Substitutions in a minibinder against a peroxiredoxin

The target is peroxiredoxin from Parenemella sanctibonifatiensis.

Target sequence: MTASRLRLRDHHGVPVSWPPPGPTVVVAVPYAFTDVCASELDALDAALPELEAAGVTAYGLSCDAPYSQRAWAEQRGWRLELISDHWPHGALSRELGWFDEDRGCAVRGSAYADRGTVVWNETSADHRDIGGLVRRVLAARVG

Starting minibinder sequence: GKKKKRKKKLEKLEKLFAKVNRLLQKLHYKLYKAYEKIKKMAEESGDNNKEAIEKLEEIYEIYQYIQDLIMIKFMKIYLKDKKKLEKE

Modelled complex:
């Protein structure tokens, strides 16, 4: 259980378990305060009611320090929790195959985990369709 | 007009904010790599290298203090201007 040795916390300092105990979607972004990343997480935040109704926890993730993420969430008005993957730097991102060693940041990784395992994991070079991603997660809850 | 000028100022602040934050994340990664290198040297020598690790942890705390202070100051300026824009 490699991830259980990580001391993951969200942007408020609340502990985060990985692998998570229940259905969870994670959307990683390279840097806080960028337009493309913000639009993706805006969409994920907007989907929280649907995800919560299906029993799915959602996180954004970046290697930004917690207070940078808090400032960003306040700027955007998000309820969405953000995993701060900043110490050890990029540790969860590395485990998920989402760390860019040259830039020192997370790539645009997306994953769904349930019952202690990663069900699917993908990366994208471009802007993601978060609405489509949410529909895939919700479909996995039914099946 | 006045509202348009303030909106452009907020956009410039957002871009500066993003650039500063990216630089802070990159600096953090460099500090992390230095820490890992010293830990690896300690493991290879059989010496725990305790003093060097403690000094890097102190430097890391100073970095975190400065990083957080920068973000607090930027957010104070940003929120002040955003509130003025909402009134205009």
């Amino acid at each position: 259980m490699t991830a259980s040795r990580l001391r993951l916390r969200d942007h408020h300092g609340v502990p985060v378990s990985w692998p998570p105990p229940g259905p969870t979607v994670v959307v990683a972004v390279p840097y806080a305060f960028t337009d493309v990343c913000a639009s993706e997480l805006d969409a994920l935040d907007a989907a929280l009611p649907e995800l919560e109704a299906a029993g799915v926890t959602a996180y954004g993730l970046s290697c930004d320090a917690p207070y940078s993420q808090r400032a960003w969430a306040e700027q955007r008005g998000w309820r969405l929790e953000l995993i701060s993957d900043h110490w050890p730097h990029g540790a969860l991102s590395r485990e998920l195959g989402w760390f860019d060693e040259d830039r020192g940041c997370a790539v645009r990784g997306s994953a769904y985990a349930d019952r202690g395992t990663v069900v699917w994991n993908e990366t994208s070079a471009d802007h993601r369709d978060i609405g489509g991603l949410v529909r895939r997660v919700l479909a996995a809850r039914v099946g | 007009g006045k509202k348009k000028k303030r909106k452009k100022k907020l956009e410039k602040l957002e871009k500066l904010f993003a650039k500063v934050n990216r630089l802070l994340q990159k600096l953090h990664y460099k500090l992390y790599k230095a820490y890992e290198k010293i830990k690896k040297m300690a493991e290879e020598s059989g010496d725990n290298n305790k003093e060097a690790i403690e000094k890097l942890e102190e430097i890391y705390e100073i970095y975190q203090y400065i990083q957080d202070l920068i973000m607090i100051k930027f957010m104070k300026i940003y929120l002040k201007d955003k509130k003025k824009l909402e009134k205009e």

All structures and changes in binding described here come from computation, not measurement.

The first mutant changes the binder's Y to N at position 60, in helix 2, where the tyrosine rests on target W87. It is predicted to bind more weakly than the starting design, which remains the reference. N60 still reaches target W87, but binder Q67 loses its hydrogen bond to target S68, so the cost may be partly indirect.

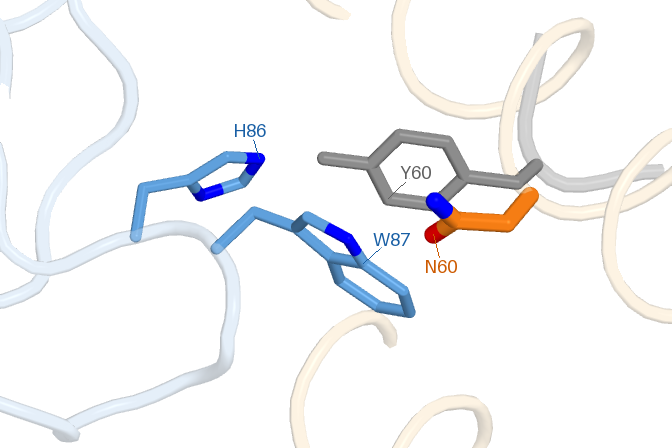
Y to N at position 60 near target H86 and W87, with the old side chain gray, the new one orange and target residues blue. Only one of the repeated predictions is pictured each time, with dashes for its possible hydrogen bonds; the text counts only contacts that most of the models share.

In helix 1, binder Y32 lies against target W87, P88 and H89. With Y to R at position 32, computed binding goes down sharply. Arginine keeps target P88 and H89, but both it and binder Y35 lose W87, suggesting that the aromatic ring helps seat this part of the helix on the tryptophan.

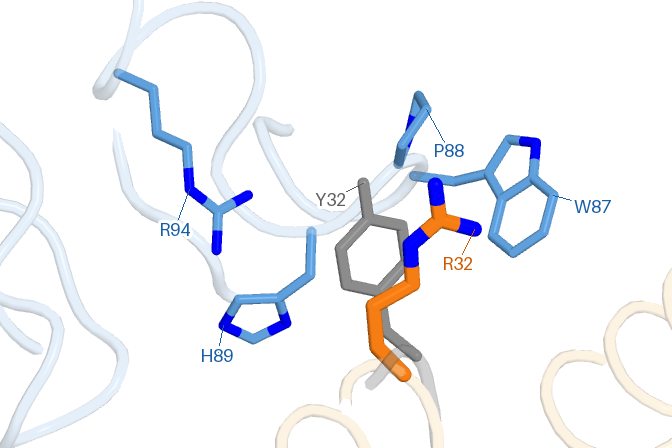
Y to R at position 32, with target W87, P88, H89 and R94.

The next mutant combines K to R at position 26, Y to N at position 32 and Y to L at position 60. The lysine grazes target Y31 and R103; both tyrosines touch target W87. The combination is predicted to destabilize the complex. N32 hydrogen-bonds to the backbone of target H89 but gives up P88, L60 makes no lasting contact, and R26 stays peripheral. Reduced aromatic packing is a plausible cause.

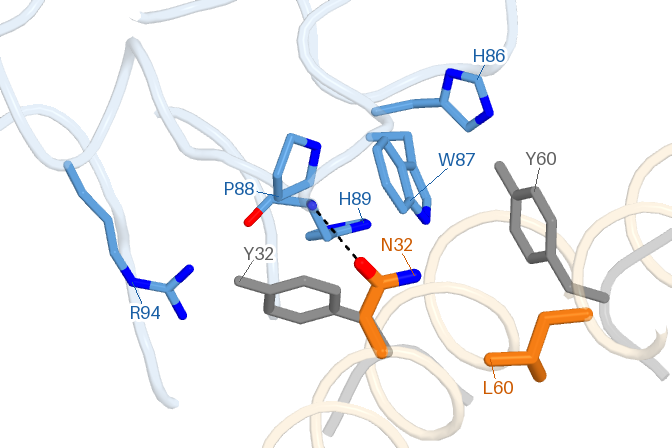
Y to N at position 32 and Y to L at position 60, around target W87, P88 and H89.

Binder Q25, in helix 1, touches target Y31 and C63 and hydrogen-bonds to D64. Changing Q to N at position 25 lowers computed binding. The hydrogen bond survives but both packing contacts go, probably because asparagine is one carbon shorter.

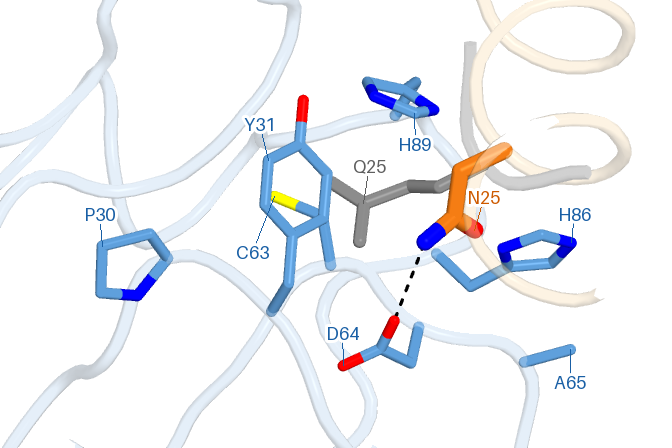
Q to N at position 25, with target Y31, C63 and D64.

Another mutant carries N to G at position 21, Y to E at position 32 and Y to F at position 35, all in helix 1. The asparagine touches target F33 and hydrogen-bonds to D64 and S68, while both tyrosines contact target W87. Predicted binding is much weaker. The binder cannot be placed reliably on the target, so there are no contacts to explain the loss.

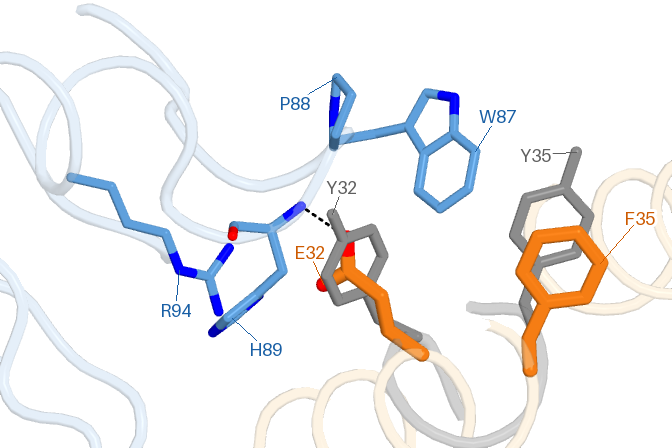
Y to E at position 32 and Y to F at position 35, with target W87, P88 and H89.

Binder Y29, in helix 1, sits against target H89, F99 and G104 and hydrogen-bonds to the backbone and side chain of E101. Y to L at position 29 is predicted to destabilize the complex greatly. Leucine retains only target H89 and G104, and binder H28 loses hydrogen bonds to target H86 and H89. Both the reach of tyrosine and its hydroxyl seem to matter.

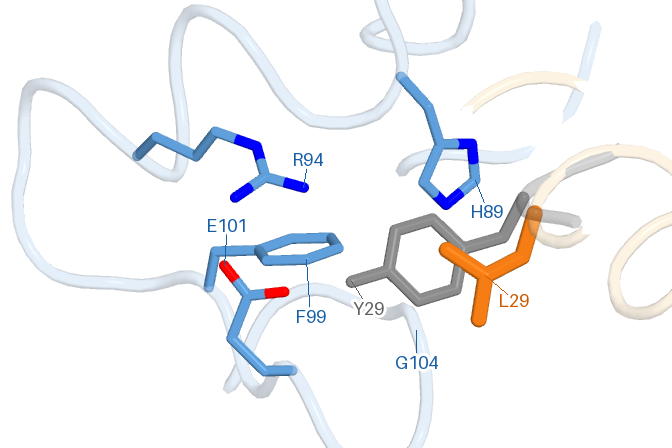
Y to L at position 29, among target H89, F99, E101 and G104.

Next, Q to F at position 25 and Y to R at position 29 accompany M to W at position 71. The first two old residues hydrogen-bond to target D64 and E101 respectively, and the methionine, in helix 2, touches target Y67 and S68. Computed binding falls steeply. F25 and W71 spread over more of the target, but the bonds to D64 and E101 are gone, and R29 shifts toward target R103. Extra bulk apparently cannot replace those polar contacts.

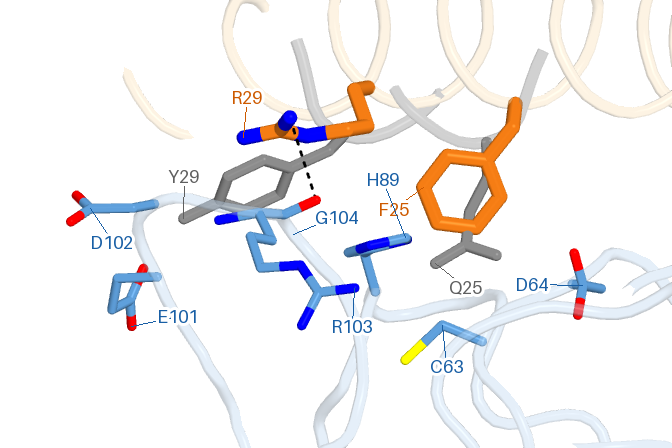
Q to F at position 25 and Y to R at position 29, with target D64, H89, E101 and R103.

N to F at position 21 replaces the amide that touches target F33 and bridges D64 and S68. This mutant is predicted to bind far more weakly. The ring meets target F33 and S68 but cannot supply the hydrogen bonds. Binder F17 also loses target F33, and binder Q25 its bond to target D64, which suggests that the ring disturbs its neighbors.

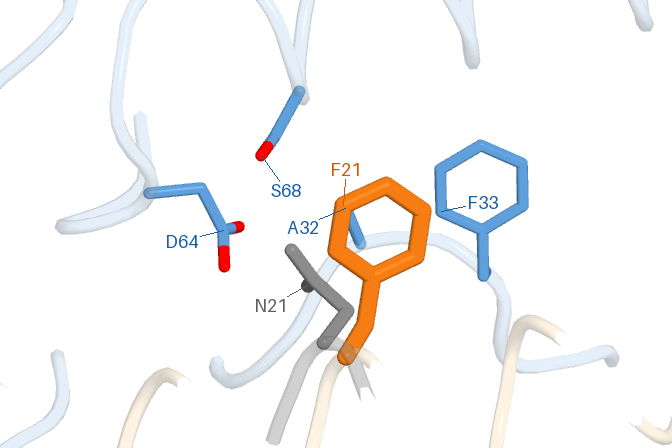
N to F at position 21, beside target F33, D64 and S68.

The same N to F at position 21 is then joined by Y to Q at position 32 and D to I at position 68. The tyrosine covers target W87, P88 and H89, and the aspartate touches target Y67. Computed binding goes down. F21 now also reaches target A71, Q32 loses target W87 but bonds to the H89 backbone, and I68 stays on target Y67. The loss is milder than with F21 alone, though neither added substitution can be credited separately.

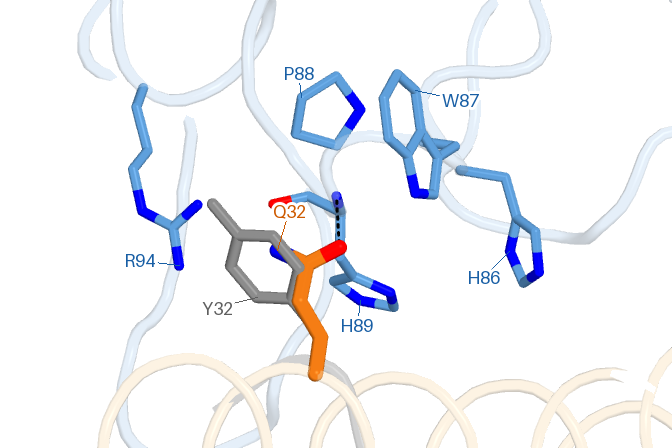
Y to Q at position 32, with target W87, P88 and H89.

Toward the end of helix 2, binder Y78 leans on target Q75. With Y to W at position 78, the mutant is predicted to bind more tightly, and it becomes the reference. Tryptophan keeps the same partner, and binder M75 gains contact with target E74. The larger ring may fit this target helix more snugly.

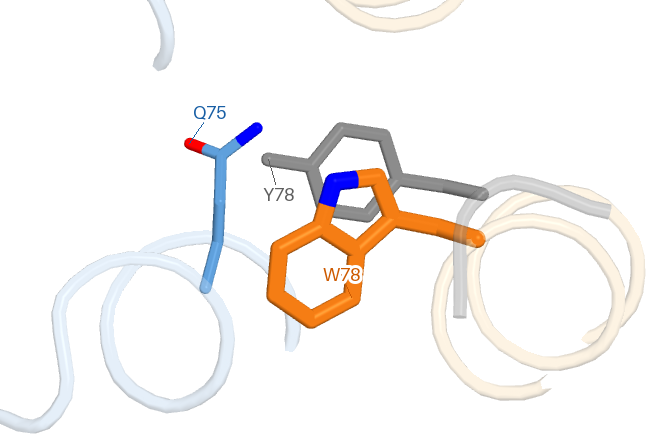
Y to W at position 78, beside target Q75.

On the W78 reference, one mutant makes R to W at position 22, Y to F at position 35 and M to L at position 71. Here the arginine touches target Y31, the tyrosine target W87, and the methionine target F33, Y67 and S68. The set is predicted to destabilize the complex. W22 keeps target Y31, but F35 has no stable partner and L71 holds only target Y67. Lost packing on target W87 may contribute, although no substitution is isolated.

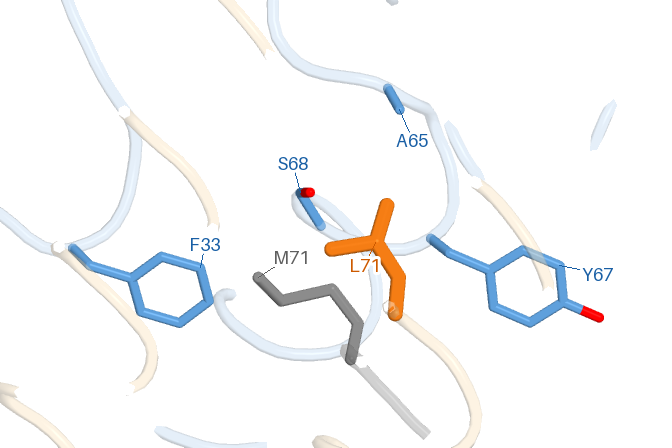
M to L at position 71, with target F33, Y67 and S68.

Within helix 2, Y to N at position 60 is combined with M to I at position 71 and I to G at position 72. The old residues touch target W87, the F33, Y67 and S68 patch, and Y67, respectively. Computed binding goes up, and all three substitutions join W78 in the reference. N60 stays on target W87, I71 touches only target Y67, and G72 hardly reaches it. Binder H28 gains packing on target W87 and binder Q64 a hydrogen bond to target H86, while binder Q25 trades its bond to target D64 for packing. Smaller side chains may let the helices settle differently, but the contacts give no clear explanation, and N60 alone was unfavorable in the starting design.

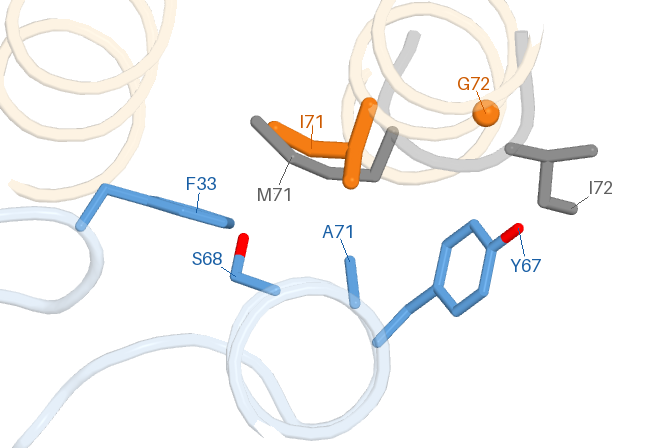
M to I at position 71 and I to G at position 72, near target F33, Y67 and S68.

Binder H28, in helix 1, nestles against target H86, W87 and H89 and hydrogen-bonds to both histidines. H to F at position 28 is predicted to weaken binding greatly relative to the new reference. Phenylalanine keeps these neighbors without the bonds, and binder Q67 loses target A65 and S68. The site probably needs the ring nitrogens of histidine as well as its flat shape.

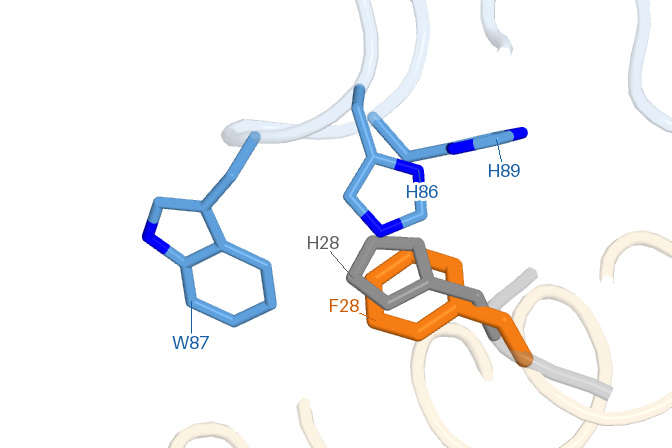
H to F at position 28, against target H86, W87 and H89.

A to F at position 18 enlarges a helix 1 residue that touches target F33. The mutant is predicted to bind more weakly. F18 adds target Y31 and T34, while binder Q67 slips off target A65. The ring may nudge the binder out of position despite its wider contact.

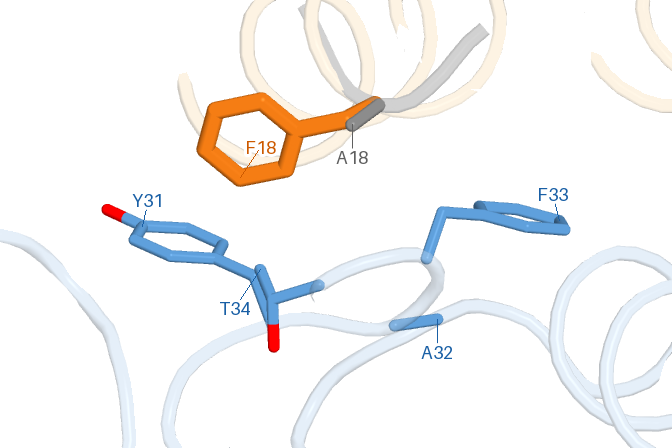
A to F at position 18, with target Y31, F33 and T34.

Binder Y63, in helix 2, only brushes target H86. After Y to V at position 63, computed binding drops a long way. Valine has no persistent target contact, and binder Q67 loses target A65. These small changes hardly explain the result; the beta-branched valine might support the helix or its packing less well.

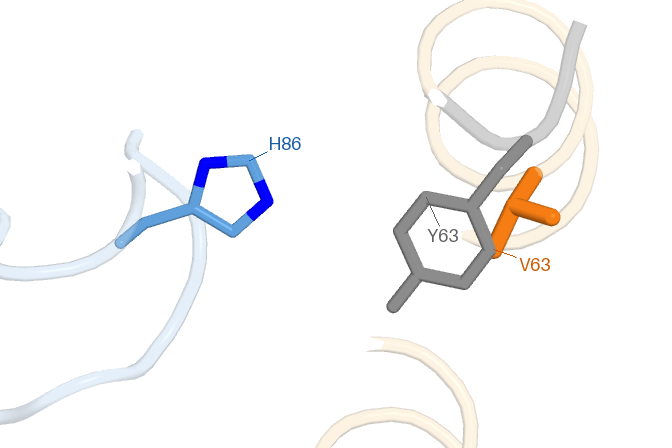
Y to V at position 63, near target H86.

In helix 1, E to T at position 14 comes with H to F at position 28 and Y to L at position 29. The glutamate skims target F33 and Q75, the histidine bonds to target H86 and H89, and the tyrosine to target E101. Together they are predicted to destabilize the complex severely. T14 gains a hydrogen bond to target Q75, but F28 keeps only target H86, and L29 only target H89 and G104. The lost bonds at 28 and 29 likely dominate, in line with the single substitutions.

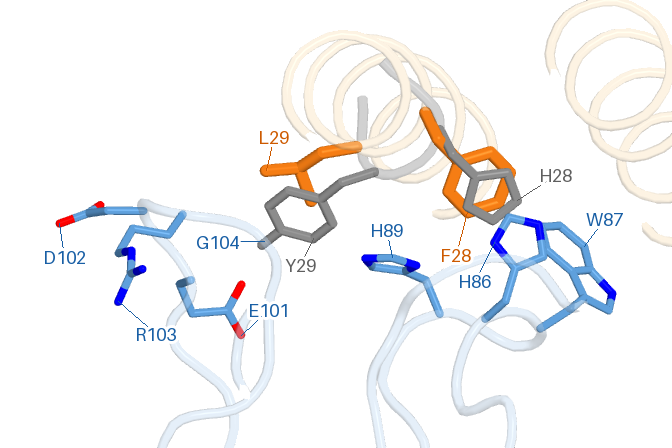
H to F at position 28 and Y to L at position 29, with target H86, H89, E101 and G104.

A further mutant has Q to N at position 25, Y to L at position 29 and Q to L at position 67. In the reference, Q25 touches target Y31 and D64 and bonds to H86 and the A65 backbone. Binder Y29 bonds to target E101, and binder Q67 to target S68. Predicted binding is weaker. N25 bonds to target D64 and H89, L29 touches target H89 and F99, and L67 meets target Y67. New salt bridges, from binder K33 to target E101 and binder D68 to target R70, may explain why the loss is smaller than with L29 alone.

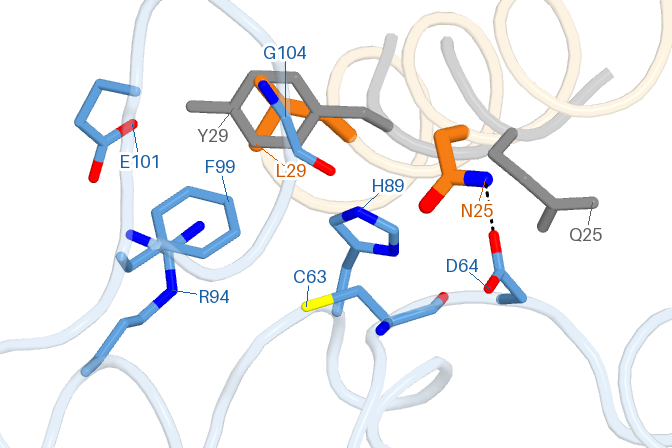
Q to N at position 25 and Y to L at position 29, with target D64, H89, F99 and E101.

On its own, Q to L at position 67 replaces the helix 2 amide that rests on target A65 and bonds to S68. Computed binding goes down markedly. Leucine touches target A65 and Y67 but cannot bond to the serine, a likely cost that the preceding mutant may partly offset elsewhere.

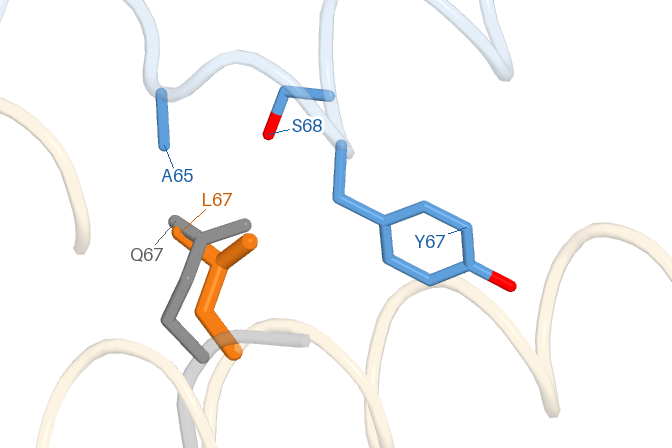
Q to L at position 67, with target A65, Y67 and S68.

E to T at position 14 and H to F at position 28 are also combined with A to S at position 42. The glutamate lightly contacts target F33 and Q75, the histidine bonds to target H86 and H89, and the helix 1 alanine has no regular target partner. This mutant is predicted to bind more weakly. T14 bonds to target Q75, S42 stays out of contact, and F28 packs without hydrogen bonds, probably the main cost. Why the penalty is smaller than with F28 alone is unclear.

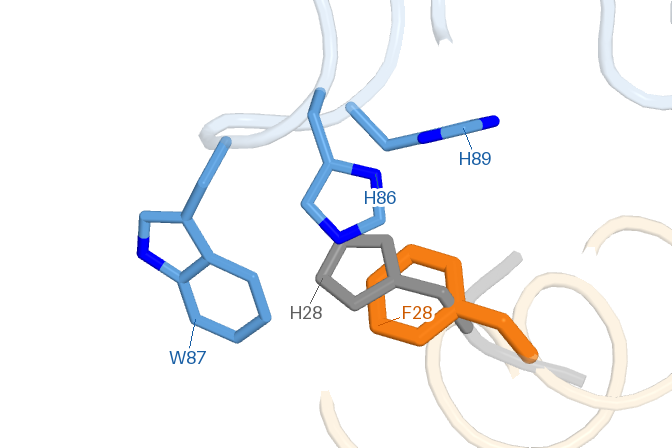
H to F at position 28, beside target H86, W87 and H89.

The best design overall carries Y to N at position 60, M to I at position 71, I to G at position 72 and Y to W at position 78. It is predicted to bind more tightly than the start, with a confidently modelled interface.

Final sequence: GKKKKRKKKLEKLEKLFAKVNRLLQKLHYKLYKAYEKIKKMAEESGDNNKEAIEKLEEINEIYQYIQDLIIGKFMKIWLKDKKKLEKE

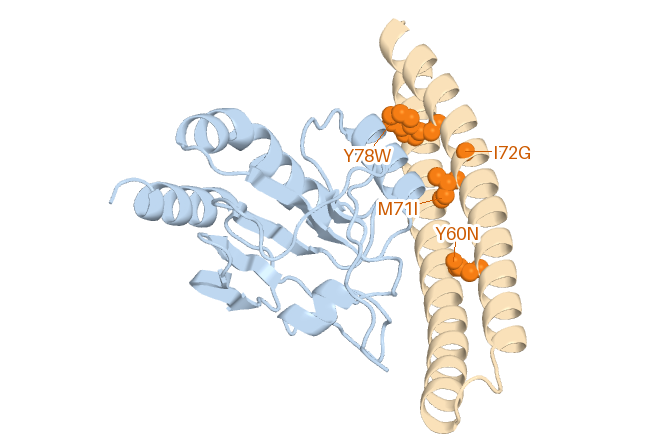
The whole final complex, with the target pale blue, the binder pale orange and side chains that differ from the start as orange spheres.

Against this target, the predictions favor a helix 1 that combines aromatic packing with well-placed hydrogen bonds. That means histidine at binder position 28 for target H86 and H89, tyrosine at 29 for target F99 and E101, and tyrosine at 32 for target W87 and P88. They also favor the amides of binder N21, Q25 and Q67 around target D64, A65 and S68, a small residue at 18, and tyrosine at 63 despite its slight contact.

Helix 2 has more room for change: computed binding benefits from tryptophan at 78 against target Q75, and from binder N60, I71 and G72 as a set. The predictions argue against replacing the hydrogen-bonding residues at 21, 28, 29 and 67 with hydrophobic ones, shortening the side chain at 25, removing the ring at 32, or adding bulk merely to touch more of the target.